# Fitting a nanobody to the helices and loops of an ester cyclase

How does a binder grip a surface that is partly greasy helix and partly glycine-containing loop? This site on an ester cyclase offered hydrophobic side chains to cover, but set them among glutamates and backbone groups that need polar partners when buried.

Target: MATATEKNAALLRTAYQRLQSGDLDACVELLTENFIANVPGTPDPLHGREIWRLGAQAMLEGFPDLQVDVEDMFSVHDKVAVRVHFRGTHQGTFQGVAATHRPVGFRSIELYRIEGDRIAEEWVAPDLMSLMQQISPPSGP

Starting nanobody: QLQLVESGGGLVQAGGSMRLSCAASLNNTFLGAGWHRQAPGKQRELVAKIGVDSTDYADSVKGRFTISRDNTKNTVYLQMNSLKVEDTAVYYCAARGIFTQLEYWGQGTQVTVSS

In silico complex, binder last:
Amino acid sequence: MATATEKNAALLRTAYQRLQSGDLDACVELLTENFIANVPGTPDPLHGREIWRLGAQAMLEGFPDLQVDVEDMFSVHDKVAVRVHFRGTHQGTFQGVAATHRPVGFRSIELYRIEGDRIAEEWVAPDLMSLMQQISPPSGP
Amino acid sequence: QLQLVESGGGLVQAGGSMRLSCAASLNNTFLGAGWHRQAPGKQRELVAKIGVDSTDYADSVKGRFTISRDNTKNTVYLQMNSLKVEDTAVYYCAARGIFTQLEYWGQGTQVTVSS
Repeated sequence: MATATEKNAALLRTAYQRLQSGDLDACVELLTENFIANVPGTPDPLHGREIWRLGAQAMLEGFPDLQVDVEDMFSVHDKVAVRVHFRGTHQGTFQGVAATHRPVGFRSIELYRIEGDRIAEEWVAPDLMSLMQQISPPSGP
Repeated sequence: QLQLVESGGGLVQAGGSMRLSCAASLNNTFLGAGWHRQAPGKQRELVAKIGVDSTDYADSVKGRFTISRDNTKNTVYLQMNSLKVEDTAVYYCAARGIFTQLEYWGQGTQVTVSS
């Protein structure tokens, strides 16, 4: 019988697996109705499972071959902390930048709060500066 | 690279209707979009905005203007009914990115309401 902390960690592993497969409906099923997203550069938290879907959709539009490698994970009480490495190829528009077809890689440190068997809140800190630098157009001719 | 392109502006008689369109030059996911306007000698003001599950309007346009999106989320519309001379302004489309809160702005389209 799995402990609560083991179940919470397994929940996050399932969430990343579903994200990598592109099954966003299945990802959203793991979130609470009142899901809260805390994202750097956003002055207030964003509310609702559809906010998460929009973020994931944006990533997969830009990087449809997205790979997710969980490098470290631990769970204490109702929290799961994750160090994750994202990789992909810039094959679609991302944050206003047209596809460059360049390989990319960047890391994120993320914290999740669990309520029952669902993810209720996330605090994510992806290295977007590095990602945007990797997809910046080359200097002009 | 991404540009917002407004269309649909022009001259219209008071009491008339006009529809503005705003299209993104690239397929991009946005947190939300909106219309602002700037009348001569005045500061730019929000007219309408549309988010994930919300719309909001300036008091001066409630009941007369409607903001909407098409199914692809690449085009945003402003339907303007019962136009008044005071609605005369340059109308700007704006959209907000989801991760970095980047704001994108169009060049603006002139709306002139004559009596």

All structures and binding outcomes here were computed, and none was measured. Numbering ran sequentially along each chain, without an antibody scheme. Each trial was compared with the baseline, the best design up to that point.

## Trial 1: I98W

The nanobody's I98, in CDR3, rested against target L54. Substituting tryptophan left predicted affinity essentially unchanged. W98 reached target I51, L54, G55 and A58, and its backbone hydrogen-bonded to Q95, but the wider contact brought no advantage.

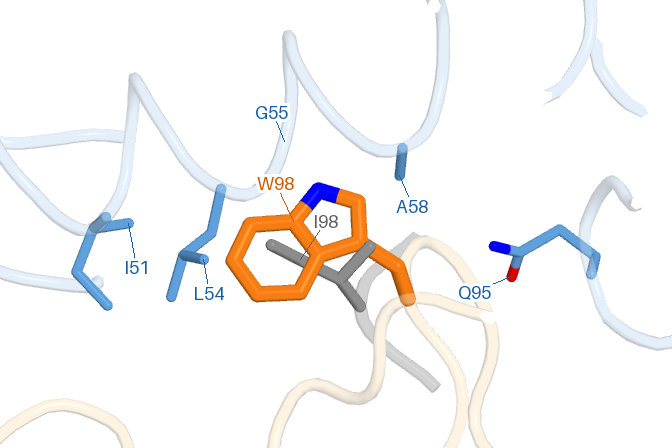
I98W beside target I51, L54, G55, A58 and Q95, with the old side chain gray, the new orange and target residues blue. Here and below, any dashes link polar atoms that lie close in one sampled model; some don't hold up in repeat predictions, and the text doesn't count them.

## Trial 2: I98T/T100I

I98 touched target L54, while the binder's T100 grazed Q95 and L128. With their side chains exchanged, the design came out behind in the prediction. No reliable pose emerged, leaving the responsible substitution unclear.

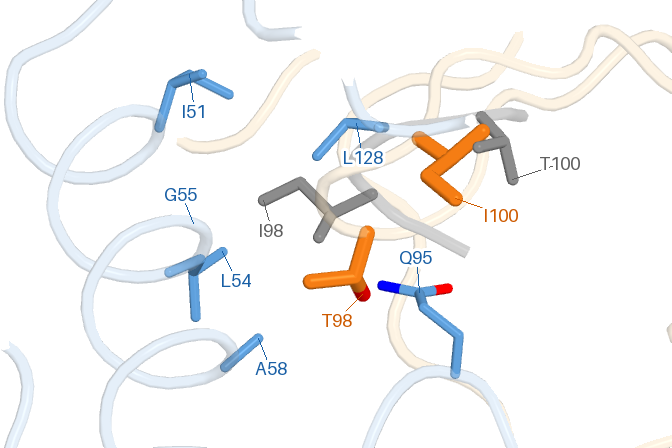
I98T/T100I with target L54, Q95 and L128.

## Trial 3: T29I

In CDR1, T29 lay against target L54 and A58 and hydrogen-bonded to E61. Isoleucine drew level in the prediction. It made no stable contact, and the nanobody shifted, losing its L2 contact with target G96. New packing, including I98 against target I51, may have compensated.

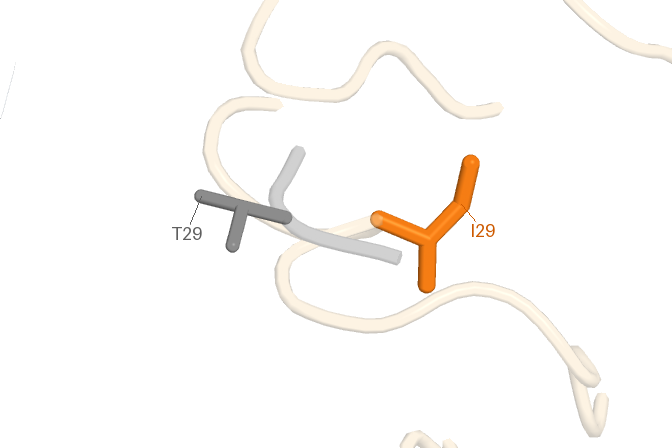
T29I, with the old binder laid onto the new pose and no target residue near enough to draw.

## Trial 4: Y104S

The binder's Y104 hydrogen-bonded to the backbone of target Q95. Predicted affinity decreased with serine. The pose was uncertain, but serine was plausibly too short to reach that loop.

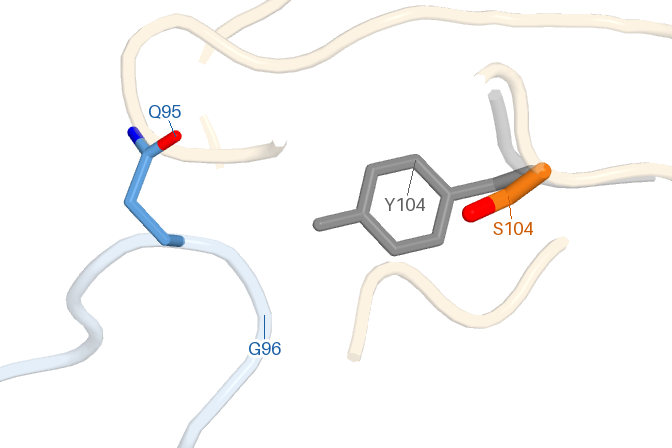
Y104S on the earlier pose, near target Q95 and G96.

## Trial 5: N27L

The backbone of the binder's N27 hydrogen-bonded to target T93. Leucine made little difference to the prediction. In a shifted pose it only brushed Q95, while the binder's L31 gained target L46 and its L26 left T93 and A98, apparently an even trade.

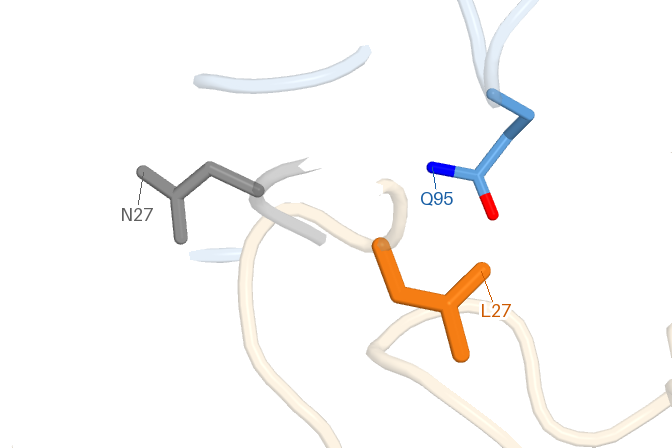
N27L near target Q95, with the old binder laid onto the new pose.

## Trial 6: L26K/F99L

The binder's L26 touched target T93 and A98, and its F99 nestled among G55, A58, M59, F94, Q95 and L128. This pair came out behind in the prediction, without a dependable pose. Leucine may have underfilled the pocket, although the lysine could also have contributed.

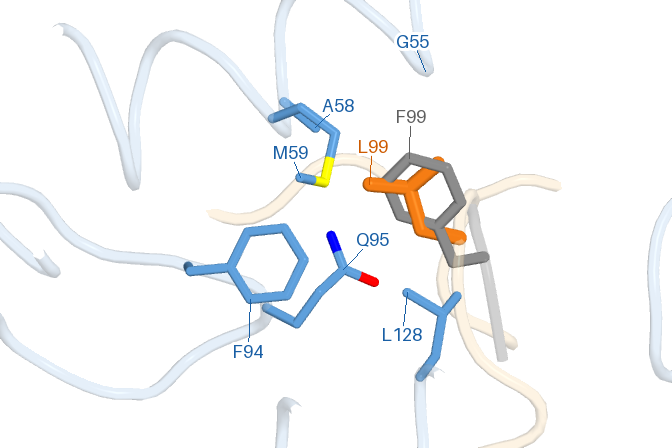
F99L among target G55, A58, M59, F94, Q95 and L128.

## Trial 7: V52W/Y104N

V52, in CDR2, met target I51, while Y104 bonded to the Q95 backbone. Predicted affinity held roughly steady after both substitutions. With the pose unresolved, contacts could not show whether opposing effects had cancelled.

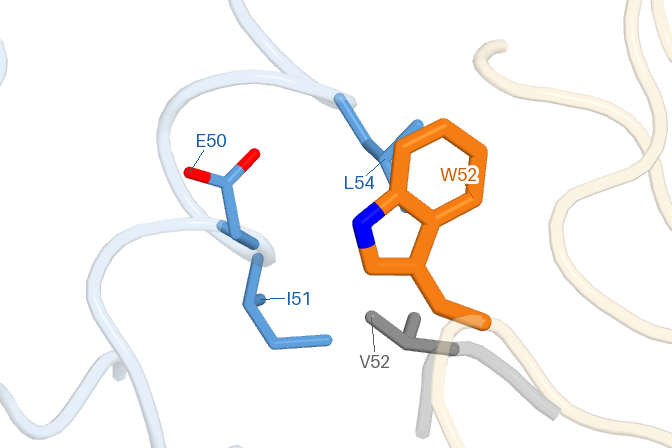
V52W on the earlier pose, beside target E50, I51 and L54.

## Trial 8: Y104L

Leucine replaced the tyrosine that bonded to the backbone of target Q95. The variant fell behind in the prediction and could not be placed reliably. Hydrophobicity alone seemed insufficient here. The starting design remained the baseline.

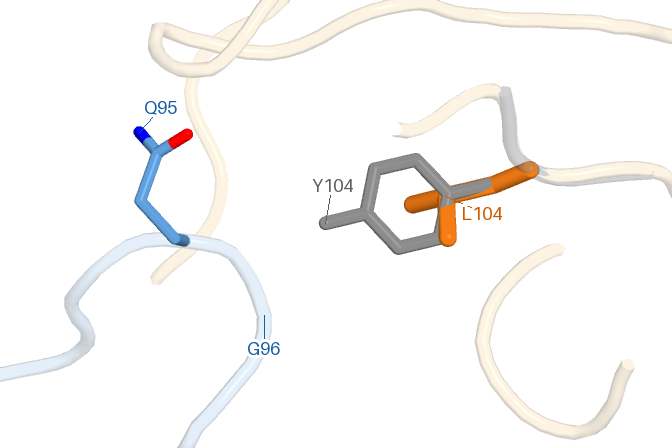
Y104L on the earlier pose, near target Q95 and G96.

## Trial 9: G97A

G97, in CDR3, had no stable contact with the target. Alanine came out ahead in the prediction and entered the baseline. It only grazed Q95, but the binder's T100 now packed against Q95 and bonded to it through its backbone, and V52 gained target L54. Alanine, being less flexible than glycine, may have steadied the loop.

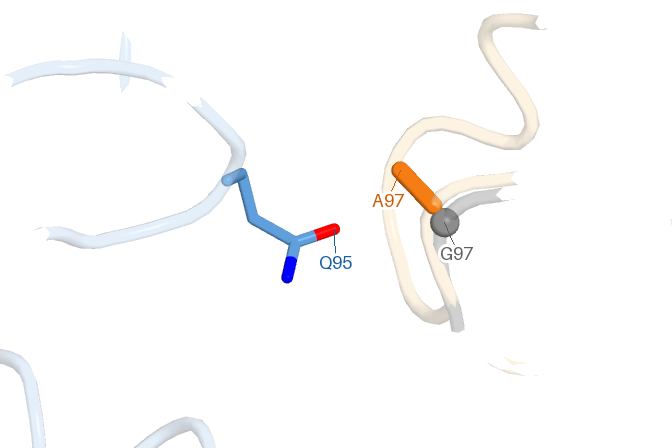
G97A beside target Q95.

## Trial 10: I98W

Tryptophan again replaced the isoleucine touching target L54, now next to the binder's A97. Predicted affinity decreased sharply, and no convincing pose formed. The same substitution had been neutral beside glycine, which perhaps gave the loop freedom to accommodate the ring.

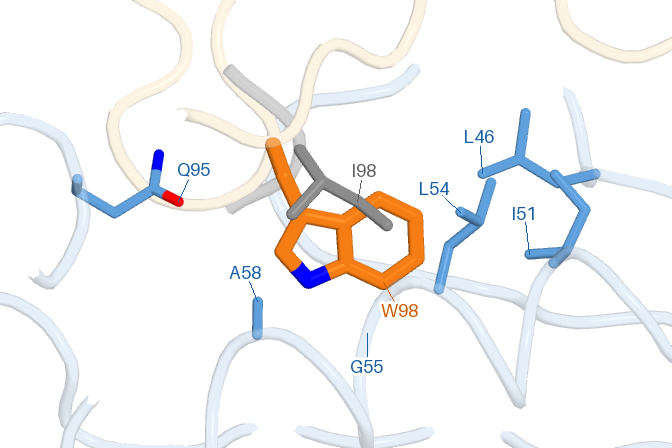
I98W with target L46, I51, L54, G55, A58 and Q95.

## Trial 11: N28V/T29F

The binder's N28 touched target T93 and Q95 and bonded to the backbone of Q95 and G96; T29 engaged L54, A58 and E61. The prediction put this variant far behind, with no settled pose. Since T29I had been tolerated earlier, the likelier causes were the lost N28 amide or the bulk of phenylalanine.

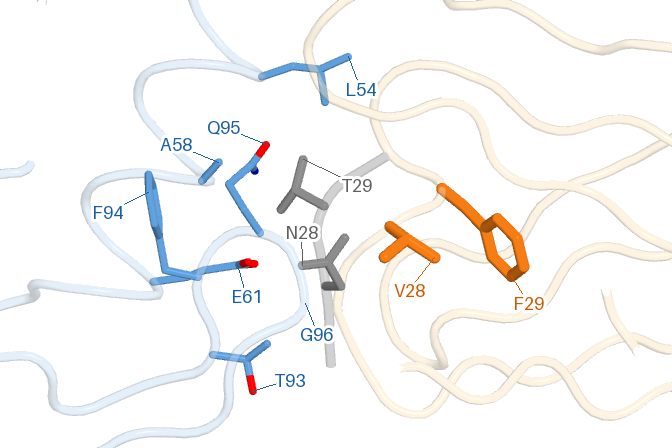
N28V/T29F on the earlier pose, with target L54, A58, E61, T93, Q95 and G96.

## Trial 12: V52R/F99Y

V52 lay against target E50, I51 and L54, while F99 filled the pocket around M59, F94 and L128. A large decrease in predicted affinity followed the two substitutions. No trustworthy pose explained it, and neither could be blamed separately.

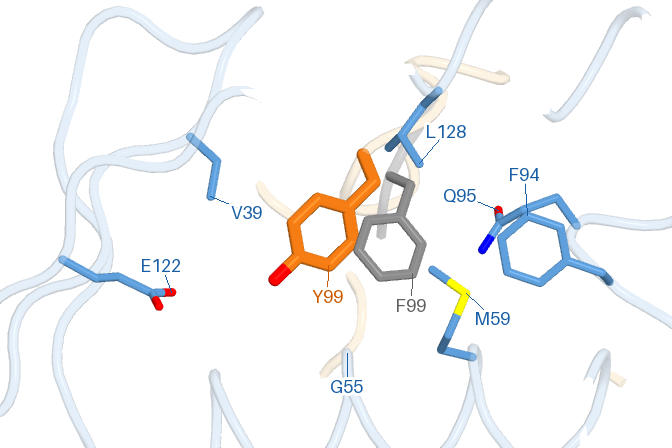
F99Y among target G55, M59, F94, Q95 and L128.

## Trial 13: V52G

Glycine removed the binder side chain that covered target E50, I51 and L54. This design came out behind in the prediction, its pose uncertain. In this baseline, CDR2 may have depended on valine for packing or shape.

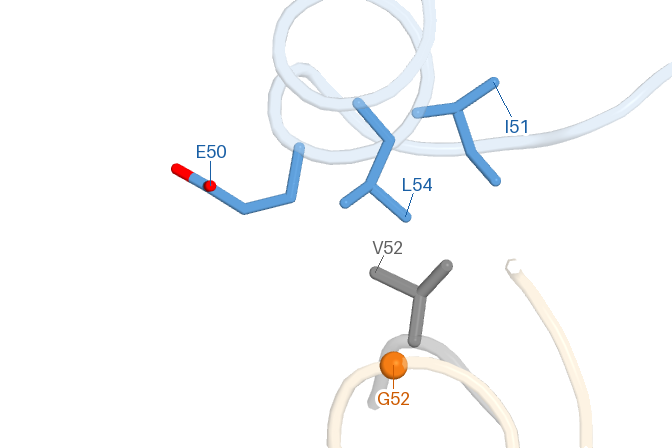
V52G on the earlier pose, beside target E50, I51 and L54.

## Trial 14: G51I

The binder's G51, in CDR2, made no lasting target contact. With isoleucine, predicted affinity increased, and the substitution was kept. The new residue also lacked a stable contact, although the binder's N27 gained a hydrogen bond to target E61 and T29 left L54. The benefit was probably indirect, perhaps through support of the loops.

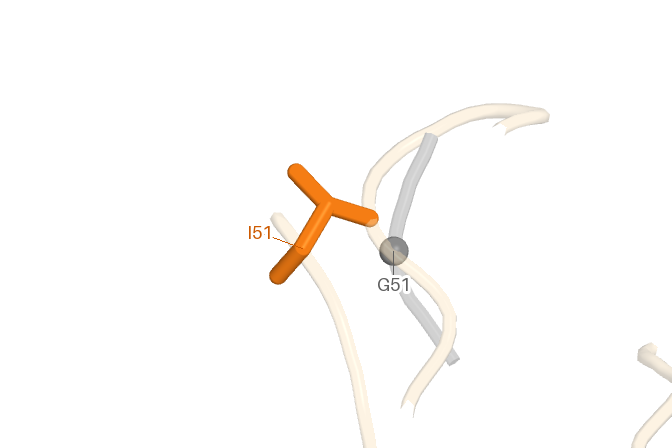
G51I, with no target residue near enough to draw.

## Trial 15: V52G

V52 still touched target E50, I51 and L54 when glycine replaced it in the baseline carrying G51I. This time the variant came out ahead in the prediction and became the baseline. G52 merely skimmed those residues, while the binder's T29 packed against L54 and Q57. Its D53 also approached target E50, a potentially repulsive pairing. The neighboring isoleucine may have made a small, flexible residue useful at 52.

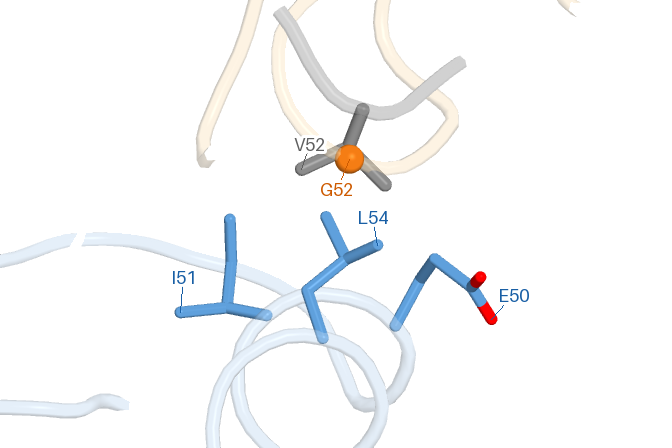
V52G beside target E50, I51 and L54.

## Trial 16: F99Y/Y104W

F99 sat among target G55, M59, F94, Q95 and L128, while Y104 now only brushed Q95 and G96. Together the substitutions increased predicted affinity, and both were carried forward. Y99 kept the packing and hydrogen-bonded to the G55 backbone, though its own backbone bond to Q95 was gone. W104 lay against Q95 and G96, and T100 gained a hydrogen bond to Q95. The added hydroxyl, the broader ring or both could have helped.

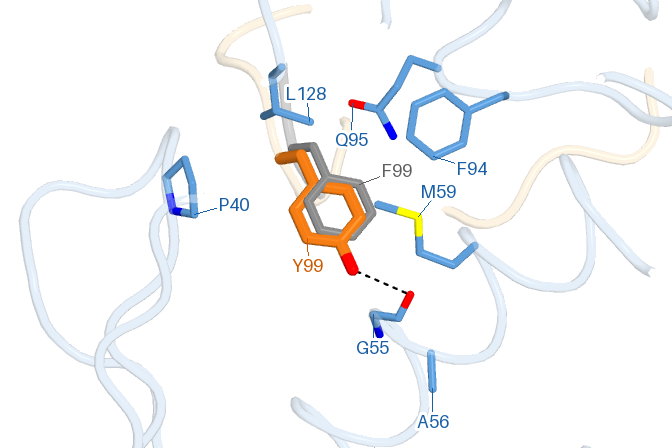
F99Y among target G55, M59, F94, Q95 and L128.

## Trial 17: Y99L

Leucine replaced the tyrosine that filled the pocket and bonded to target G55. It came out far behind in the prediction. L99 retained M59, F94 and Q95 but lost G55 and L128, and as the pose shifted, the binder's N28 lost its T93 packing and its bond to the Q95 backbone. The aromatic ring had probably anchored the whole arrangement.

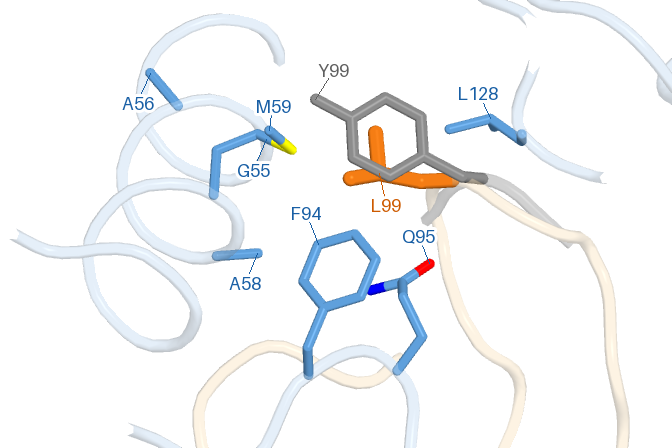
Y99L among target G55, M59, F94, Q95 and L128.

## The design with G51I/V52G/G97A/F99Y/Y104W

The best design came from trial 16. It stood far ahead of the start in the prediction, with moderate confidence in its modelled interface.

Final nanobody: QLQLVESGGGLVQAGGSMRLSCAASLNNTFLGAGWHRQAPGKQRELVAKIIGDSTDYADSVKGRFTISRDNTKNTVYLQMNSLKVEDTAVYYCAARAIYTQLEWWGQGTQVTVSS

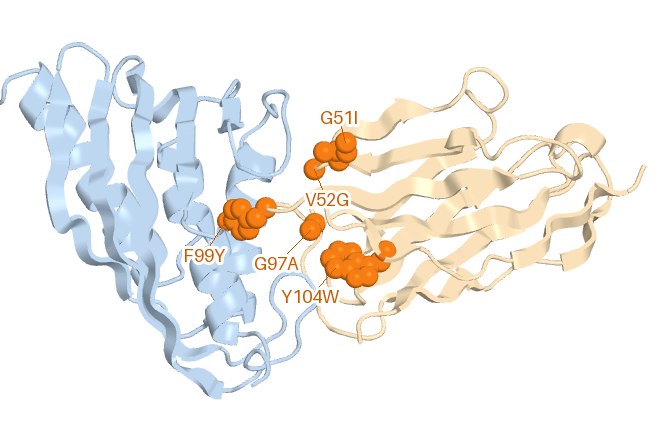
The final complex, with the target pale blue, the binder pale orange and side chains differing from the start as orange spheres.

What did this target want? The predictions favored an aromatic residue at binder position 99, against target M59, F94 and L128, with Y99 and W104 the best pairing tried. Around target Q95 and G96, the favored design combined hydrogen bonds from N28 and T100 with packing from W104. Along the helix, I98 covered L54, while N27 and T29 bonded to E61, although each of those two had tolerated a hydrophobic substitution in the starting design.

Behind these contacts, the predictions favored alanine at binder position 97 and isoleucine at 51, with glycine at 52 only once that isoleucine was present. They disfavored leucine at 99, serine or leucine at 104, tryptophan at 98 beside A97, and the hydrophobic pair N28V/T29F.